# Binding the edge of a Nudix hydrolase with a nanobody

Where a helix ends, backbone carbonyls run out of hydrogen-bond partners, often right beside nonpolar side chains. A binder covering such a surface has to accommodate both kinds of chemistry. That was the problem posed by a Nudix hydrolase domain-containing protein from Gammaproteobacteria, at a site comprising the end of its last helix and the neighbouring strands and loops. All structures and binding outcomes here were computed predictions, with no experimental measurements behind them.

Target sequence: MTEFSGCKLALILNGKLLVYKRDFSDSIPFSGMYDLPGGGREGEESPVECVLRELEEEFGLQVSEERLSYCEKYALSSGSYGYFYAAKICEEELNMISFGNEGVSWQMMSIHDYLSKTDSIPHLKERIHKYLERAL

Starting nanobody (VHH): EVQLVESGGGLVQPGGSLRLSCAASGRASLINVEGWFRQAPGQEREFVALIIRDVDVTDYSDSAKGRFTISRDNAKNTVYLQMNSLKPEDTGVYFCAAKFSVRSSEKYWGQGTQVTVSS

Backbone model:
């Protein structure tokens, strides 16, 4: 049994990252900031099941687990864990996105732009930096 | 199963430019992550630049940003490092490195090429 509370996924094509802008609300954390696909654990699902379920729910994309090229476990301040994944996405999949109601908009943003923006979620920038550090 | 050969090093004055090449042979078509490291005398080998082939992602050390550019010629299985605005601090042996994937534990290294920046 794997203890974790949530997962995030860096989907990448041609140096660009699939991101979405969170709703503007005083009642949610990181209101109006750029976020990555993913979310909280439901039931007894594995981290992979969690991240792929969230991807389908939020973007309408069905991606097999073989596509995940990177996985990193992170300790959270709550005492639980989070998982961070990376995978390639293709143009055909981008054209098939059916964006849900859990954000304002989505876009493909260059990774360098995402890392430089003050309204990108800080801990996700840290996860992306580690992905790049560990690539080679 | 992969051999990496660096070339293009040399002596250059501060402010000058050099272009390094890293030719890959053997099972070179399977390489997905490539990059450059450098080592000055008495120093640990340090990261300079990388490229992740399938997603076309590049990254640079702080000292390389804005001055160095990594690129790749897929037909020649060759990765390049264009180095501009060179400083004496850039002096060292430059090594090419490659992996088949981000998750691979096996890393291949070239023999290195000397870069000397001196007036």
């Amino acid at each position: 049994m794997t203890e974790f509370s949530g997962c995030k996924l860096a989907l990448i094509l041609n140096g660009k990252l699939l991101v979405y802008k969170r709703d503007f609300s005083d009642s949610i954390p990181f209101s109006g900031m750029y976020d990555l696909p993913g979310g909280g654990r439901e039931g007894e699902e594995s981290p992979v099941e969690c991240v792929l379920r969230e991807l389908e729910e939020e973007f309408g994309l069905q991606v097999s687990e073989e596509r995940l090229s990177y996985c990193e476990k992170y300790a959270l301040s709550s005492g639980s864990y989070g998982y961070f994944y990376a995978a390639k996405i293709c143009e055909e999949e981008l054209n098939m996105i059916s964006f849900g109601n859990e954000g304002v908009s989505w876009q493909m943003m260059s990774i360098h732009d995402y890392l430089s923006k003050t309204d990108s979620i800080p801990h996700l920038k840290e996860r992306i930096h580690k992905y790049l550090e560990r690539a080679l | 199963e992969v051999q990496l050969v660096e070339s293009g090093g040399g002596l250059v004055q501060p402010g000058g430019s050099l272009r390094l090449s890293c030719a890959a042979s053997g099972r070179a078509s399977l390489i997905n992550v490539e990059g450059w490291f450098r080592q000055a005398p008495g120093q640990e080998r340090e990261f300079v630049a990388l490229i992740i082939r399938d997603v076309d992602v590049t990254d640079y050390s702080d000292s390389a940003k804005g001055r160095f550019t990594i690129s790749r010629d897929n037909a020649k299985n060759t990765v390049y490092l264009q180095m501009n605005s060179l400083k004496p601090e850039d002096t060292g042996v430059y090594f090419c490195a490659a992996k088949f994937s981000v998750r691979s534990s096996e890393k291949y290294w070239g023999q290195g090429t000397q870069v000397t920046v001196s007036s």

Residues are numbered sequentially along each chain, rather than by an antibody scheme.

In the starting model, binder Val33, Phe37, Leu50, Ala97 and Lys99 gathered around target Leu136. The binder's CDR2 loop reached target Ile12, Asn14 and Gly15, while CDR3 extended to target Ser69 and Tyr70. This design was the first running best, and each mutant was built on and compared with the running best of its time.

## Arg103Phe

Bearing Arg103Phe in CDR3, the binder was predicted to bind less strongly. The arginine had hydrogen-bonded to the backbone of target Leu68 and rested against Ser69 and Tyr70. A phenylalanine side chain cannot make that bond, but the mutant could not be placed reliably, so the cause remained uncertain. The starting design was retained.

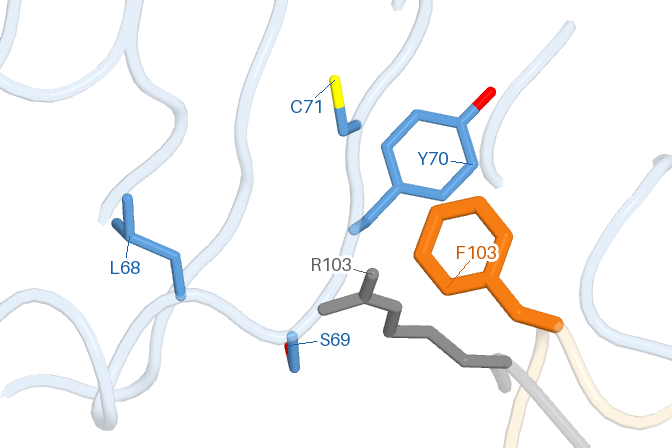
Arg103Phe beside target Leu68, Ser69, Tyr70 and Cys71, with the old side chain gray, the new one orange and target residues blue. Only one of the repeated predictions is pictured each time, with dashes for its possible hydrogen bonds; the description keeps to bonds found in a majority of the models.

## Val102Met

With Val102Met present in CDR3, the binder's modelled hold tightened. Valine had touched only target Ala135, whereas methionine also reached Tyr70 and Tyr131. Its flexible thioether side chain plausibly suited those aromatic rings, although binder Arg103 lost its own contact with target Tyr70. This mutant became the running best.

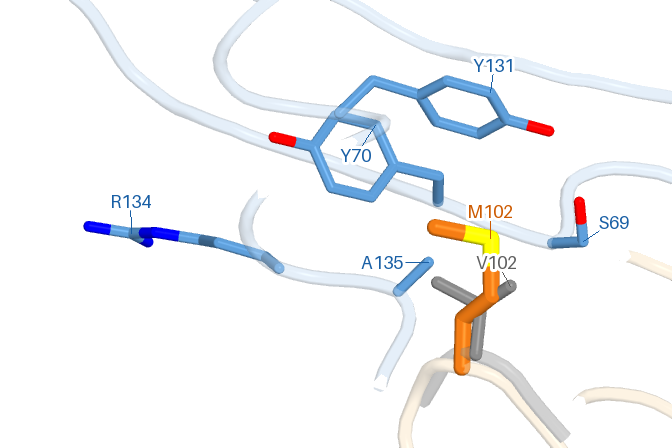
Val102Met near target Tyr70, Tyr131, Arg134 and Ala135.

## Arg103Met

Arg103Met left the nanobody a stronger predicted binder. By now the arginine only grazed target Ser69, and the methionine replacing it lay against target Tyr70. Exchanging a poorly engaged charge for nonpolar packing probably accounted for the gain. The mutation was carried forward.

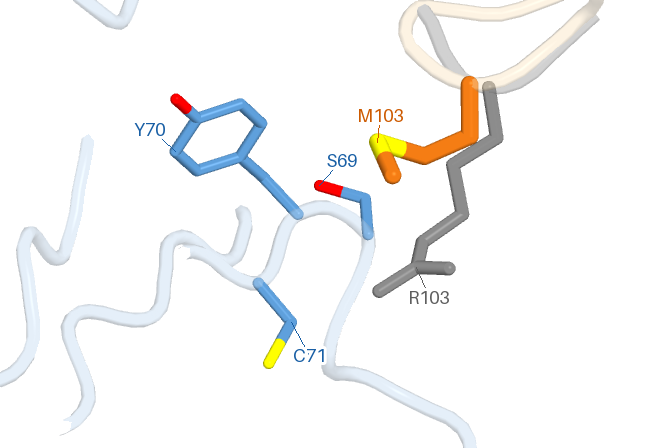
Arg103Met beside target Ser69, Tyr70 and Cys71.

## Leu50Arg

When Leu50Arg was applied in CDR2, computed binding went up. Leucine had contacted target Leu136; arginine instead lay along target Leu132 and hydrogen-bonded to its backbone. A long donor seemed well suited to the carbonyls at this helix end. Elsewhere, binder Met103 gained contact with target Arg134, and binder Lys107 exchanged its hydrogen bond to the backbone of target Leu136 for packing. Arg50 joined Met102 and Met103 in the running best.

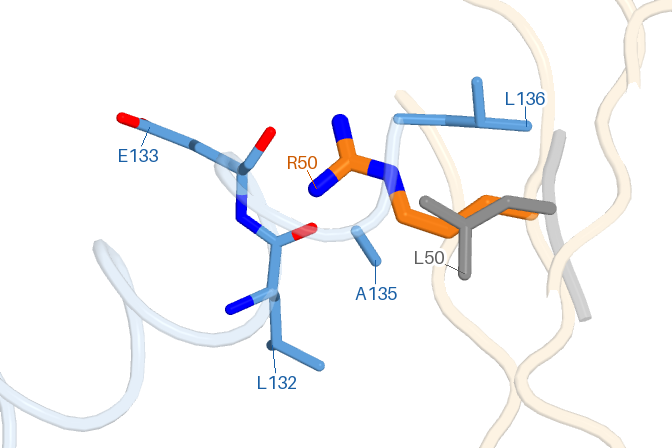
Leu50Arg near target Leu132, Glu133, Ala135 and Leu136.

## Val57Thr

Against the target, the Val57Thr mutant was predicted to perform far worse than the running best. This CDR2 valine had nestled against target Ile12 and Ile111. Threonine has nearly the same shape but replaces a methyl with a hydroxyl, which may have been costly to bury there. No dependable bound structure emerged to check that inference. Valine stayed.

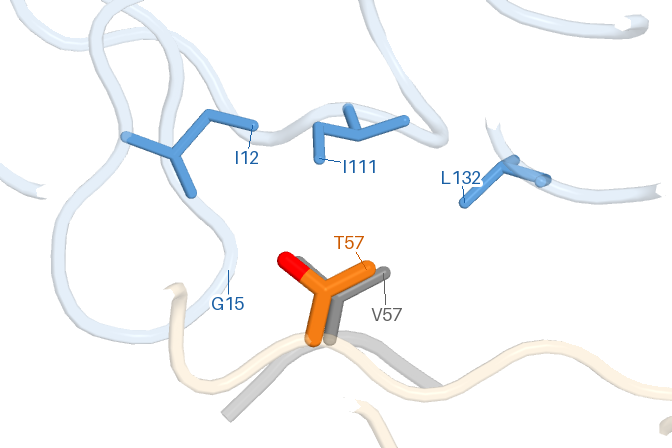
Val57Thr among target Ile12, Gly15, Ile111 and Leu132.

## Lys99Phe

With Lys99Phe in CDR3, the modelled association seemed to deteriorate sharply. Lysine had donated hydrogen bonds to the backbone of target Arg134 and Ala135 while packing against Ala135 and Leu136. The mutant's placement was uncertain, but losing the donor at the helix end was a likely cause. The mutation was dropped.

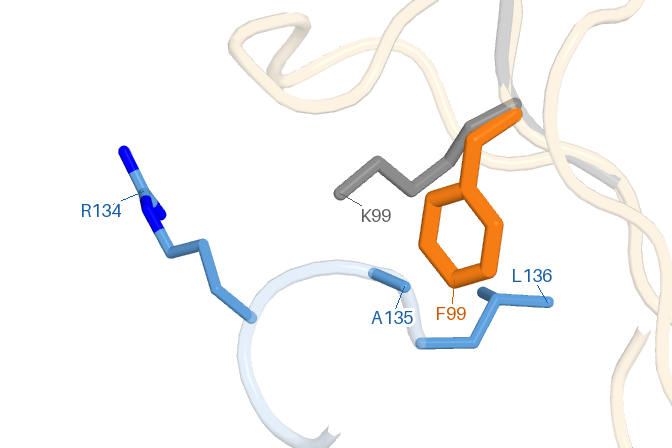
Lys99Phe laid onto the earlier design's pose, with target Arg134, Ala135 and Leu136.

## Met102Val

Bearing the reversion Met102Val, the binder was predicted to bind more strongly. Valine now touched target Tyr70, Tyr131, Arg134 and Ala135, just as methionine had, so the contacts did not explain the gain. Binder Arg50 and Met103 had arrived since the earlier comparison, suggesting that the preferred size at position 102 depended on its surroundings. The running best now carried Arg50, Val102 and Met103.

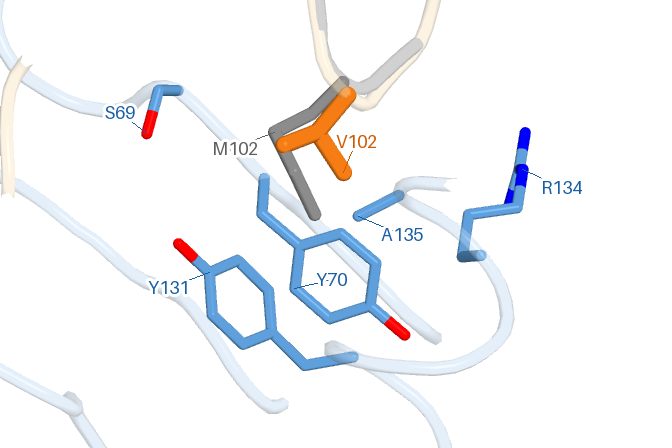
Met102Val near target Tyr70, Tyr131, Arg134 and Ala135.

## Lys99Arg

Lys99Arg left the nanobody a much weaker predicted binder. Arginine kept the hydrogen bond to the backbone of target Arg134 and the packing with Leu136, but lost lysine's interactions with Ala135. It also brought its positive charge close to target Arg134, with which binder Met103 lost contact. Repulsion and altered donor geometry may both have made this conservative exchange costly. Lysine was retained.

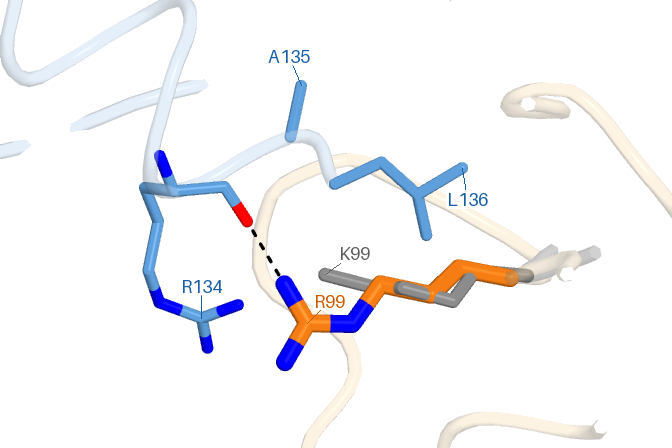
Lys99Arg beside target Arg134, Ala135 and Leu136.

## Val55Ala

When Val55Ala was applied in CDR2, computed binding fell steeply. Valine had contacted target Ile12 and Lys88, and its backbone had hydrogen-bonded to those of target Asn14 and Gly15. Alanine kept only the Ile12 contact and the Gly15 bond, although binder Val57 gained contact with target Ile12. The branched side chain probably both filled space and helped seat the loop. Valine remained.

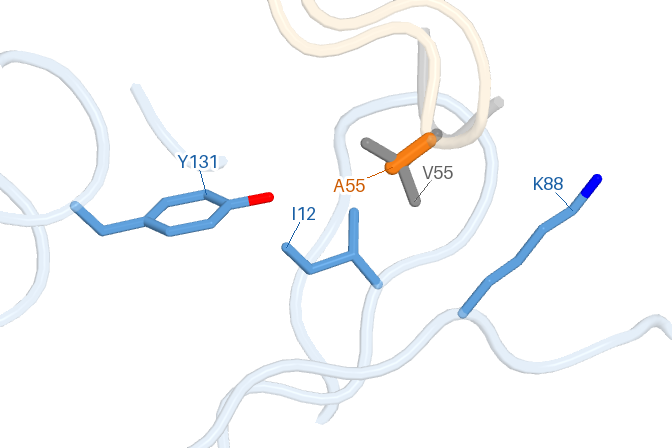
Val55Ala near target Ile12, Lys88 and Tyr131.

## Met103Arg

The Met103Arg mutant performed far worse than the running best in the predictions. Arginine recovered its original bond to the backbone of target Leu68 and lay against Ser69 and Tyr70. However, methionine's contact with target Arg134 disappeared, as did that of binder Val102. The hydrogen bond apparently could not repay the lost packing, and methionine was kept.

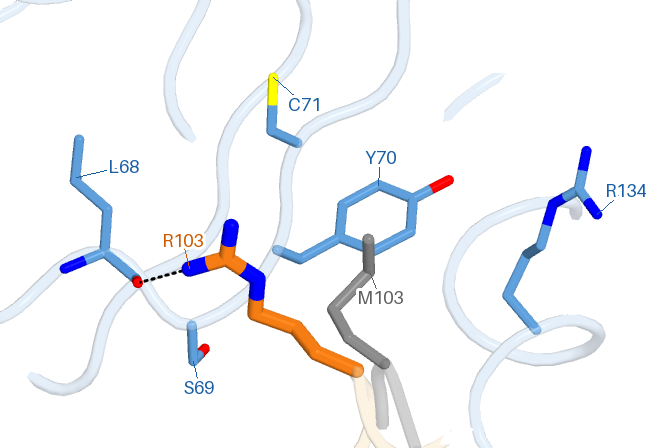
Met103Arg beside target Leu68, Ser69, Tyr70 and Arg134.

## Ser29Phe

With Ser29Phe in CDR1, the modelled association seemed to hold. Neither serine nor phenylalanine made a persistent contact with the target, so the added ring presumably had nothing to engage. The running best was unchanged.

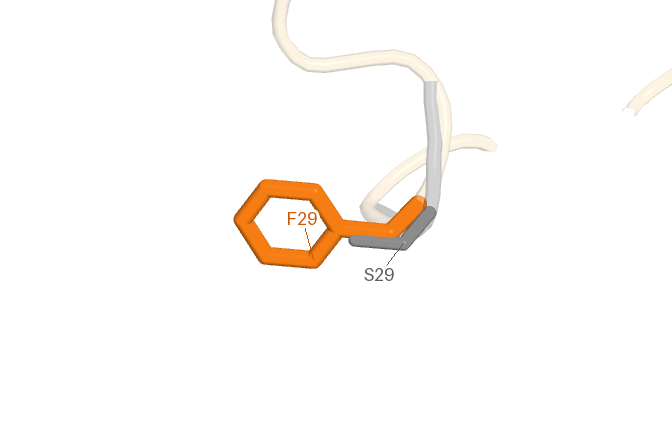
Ser29Phe, with no target residue close enough to be drawn.

## Lys99Gln

Bearing Lys99Gln, the binder was expected to bind much less strongly. Glutamine touched target Leu136 and hydrogen-bonded to its backbone, giving up lysine's bonds to Arg134 and Ala135. New bonds from binder Arg50 and Lys107 to the target backbone, at Ala135 and Leu136 respectively, did not compensate. Together with the phenylalanine and arginine results, this suggested that both the charge and the shape of lysine mattered. The mutation was discarded.

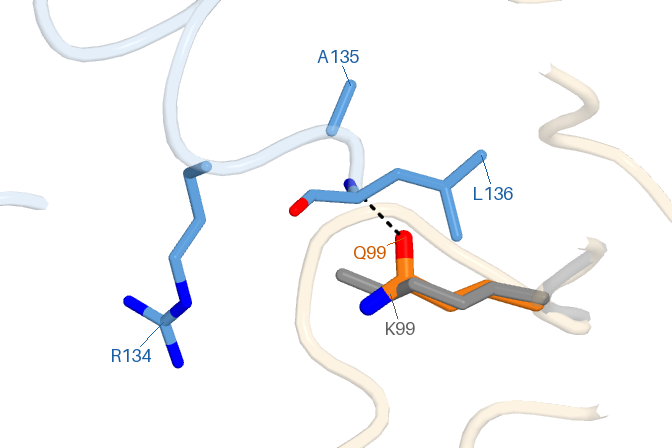
Lys99Gln beside target Arg134, Ala135 and Leu136.

## Val57Ile

With Val57Ile present, the binder's predicted hold stayed about the same. Valine contacted target Ile111 in this comparison, while isoleucine also reached Ile12, and binder Asp59 picked up target His112. Set beside the threonine result, this suggested that the position tolerated extra hydrocarbon more readily than polarity. Valine was kept.

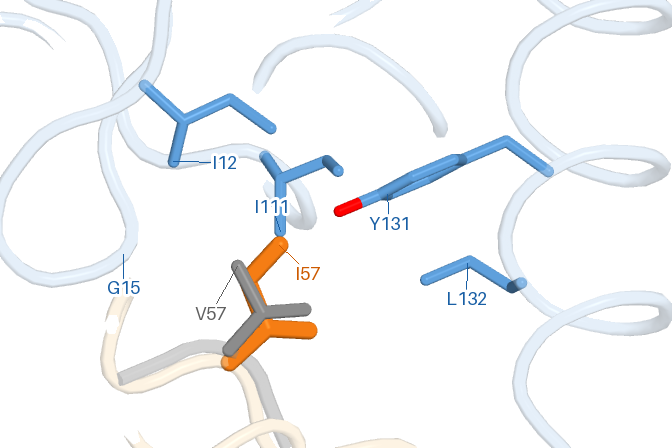
Val57Ile among target Ile12, Ile111, Tyr131 and Leu132.

## Val102Lys

Val102Lys left the nanobody a far weaker binder by prediction. Valine had sat among target Tyr70, Tyr131, Arg134 and Ala135. Lysine would have brought a positive charge into a largely nonpolar patch next to an arginine, a plausible penalty, though the mutant gave no trustworthy binding geometry. It was not carried forward.

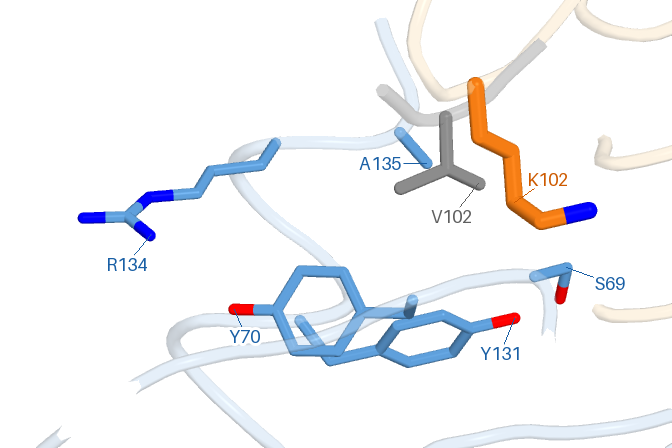
Val102Lys near target Tyr70, Tyr131, Arg134 and Ala135.

## Ile52Met

When Ile52Met was applied in CDR2, computed binding went down. Both side chains lay against target Tyr131 and Ala135, so the contacts offered no explanation. The more flexible methionine may have paid a higher price for being held still. Isoleucine stayed.

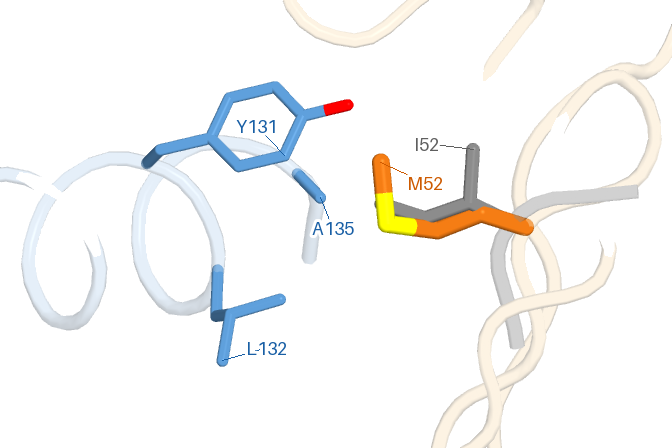
Ile52Met beside target Tyr131, Leu132 and Ala135.

## Arg50Tyr

Against the target, the Arg50Tyr mutant was predicted to fare far worse than the running best. Tyrosine preserved the bond to the backbone of target Leu132 and the packing with Leu132 and Leu136, and added Ala135. Binder Lys107 also regained its bond to the backbone of target Leu136. Yet binder Val33 and Lys99 lost their packing against target Ala135, and binder Val102 lost target Arg134. The rigid ring may have gained its contact at its neighbours' expense. Arginine was retained.

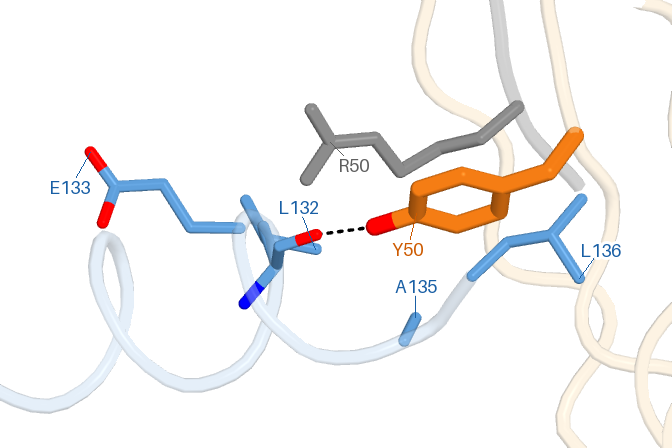
Arg50Tyr near target Leu132, Glu133, Ala135 and Leu136.

## The final design: Leu50Arg and Arg103Met

The overall best design differed from the start only by Leu50Arg and Arg103Met, since position 102 had returned to valine. It was predicted to bind far better than the starting nanobody, and its interface was modelled with confidence.

Final sequence: EVQLVESGGGLVQPGGSLRLSCAASGRASLINVEGWFRQAPGQEREFVARIIRDVDVTDYSDSAKGRFTISRDNAKNTVYLQMNSLKPEDTGVYFCAAKFSVMSSEKYWGQGTQVTVSS

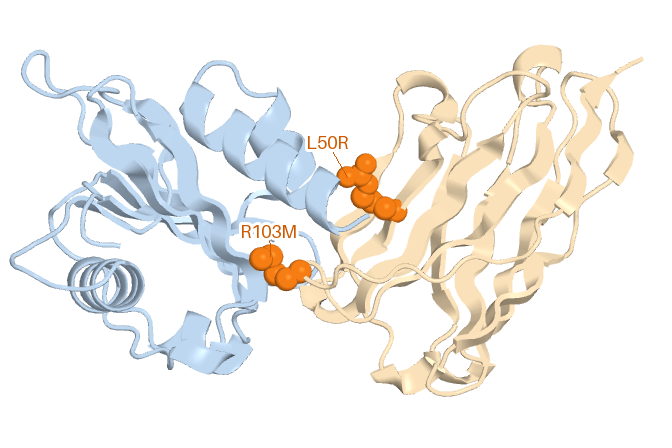
The whole final complex, with the target pale blue, the binder pale orange and the side chains changed by Leu50Arg and Arg103Met as orange spheres.

## What this target wants from a binder

At the end of the target's helix, the predictions favored flexible, positively charged donors that reached the backbone: binder Arg50 for target Leu132, and binder Lys99 for target Arg134 and Ala135. Binder Val33, Phe37 and Ala97 supplied nonpolar surroundings for target Leu136, although they were never varied.

Around that centre, the predictions favored nonpolar side chains. In the binder's CDR2, these were the branched Ile52, Val55 and either valine or isoleucine at 57. In CDR3, they were Met103 against target Tyr70 and Arg134 and, once binder Arg50 and Met103 were present, the compact Val102.

The changes to avoid in the binder, by the same predictions, were phenylalanine, arginine or glutamine at 99, tyrosine at 50, methionine at 52, a smaller side chain at 55, a hydroxyl at 57, phenylalanine at 103 and positive charge at 102 or 103.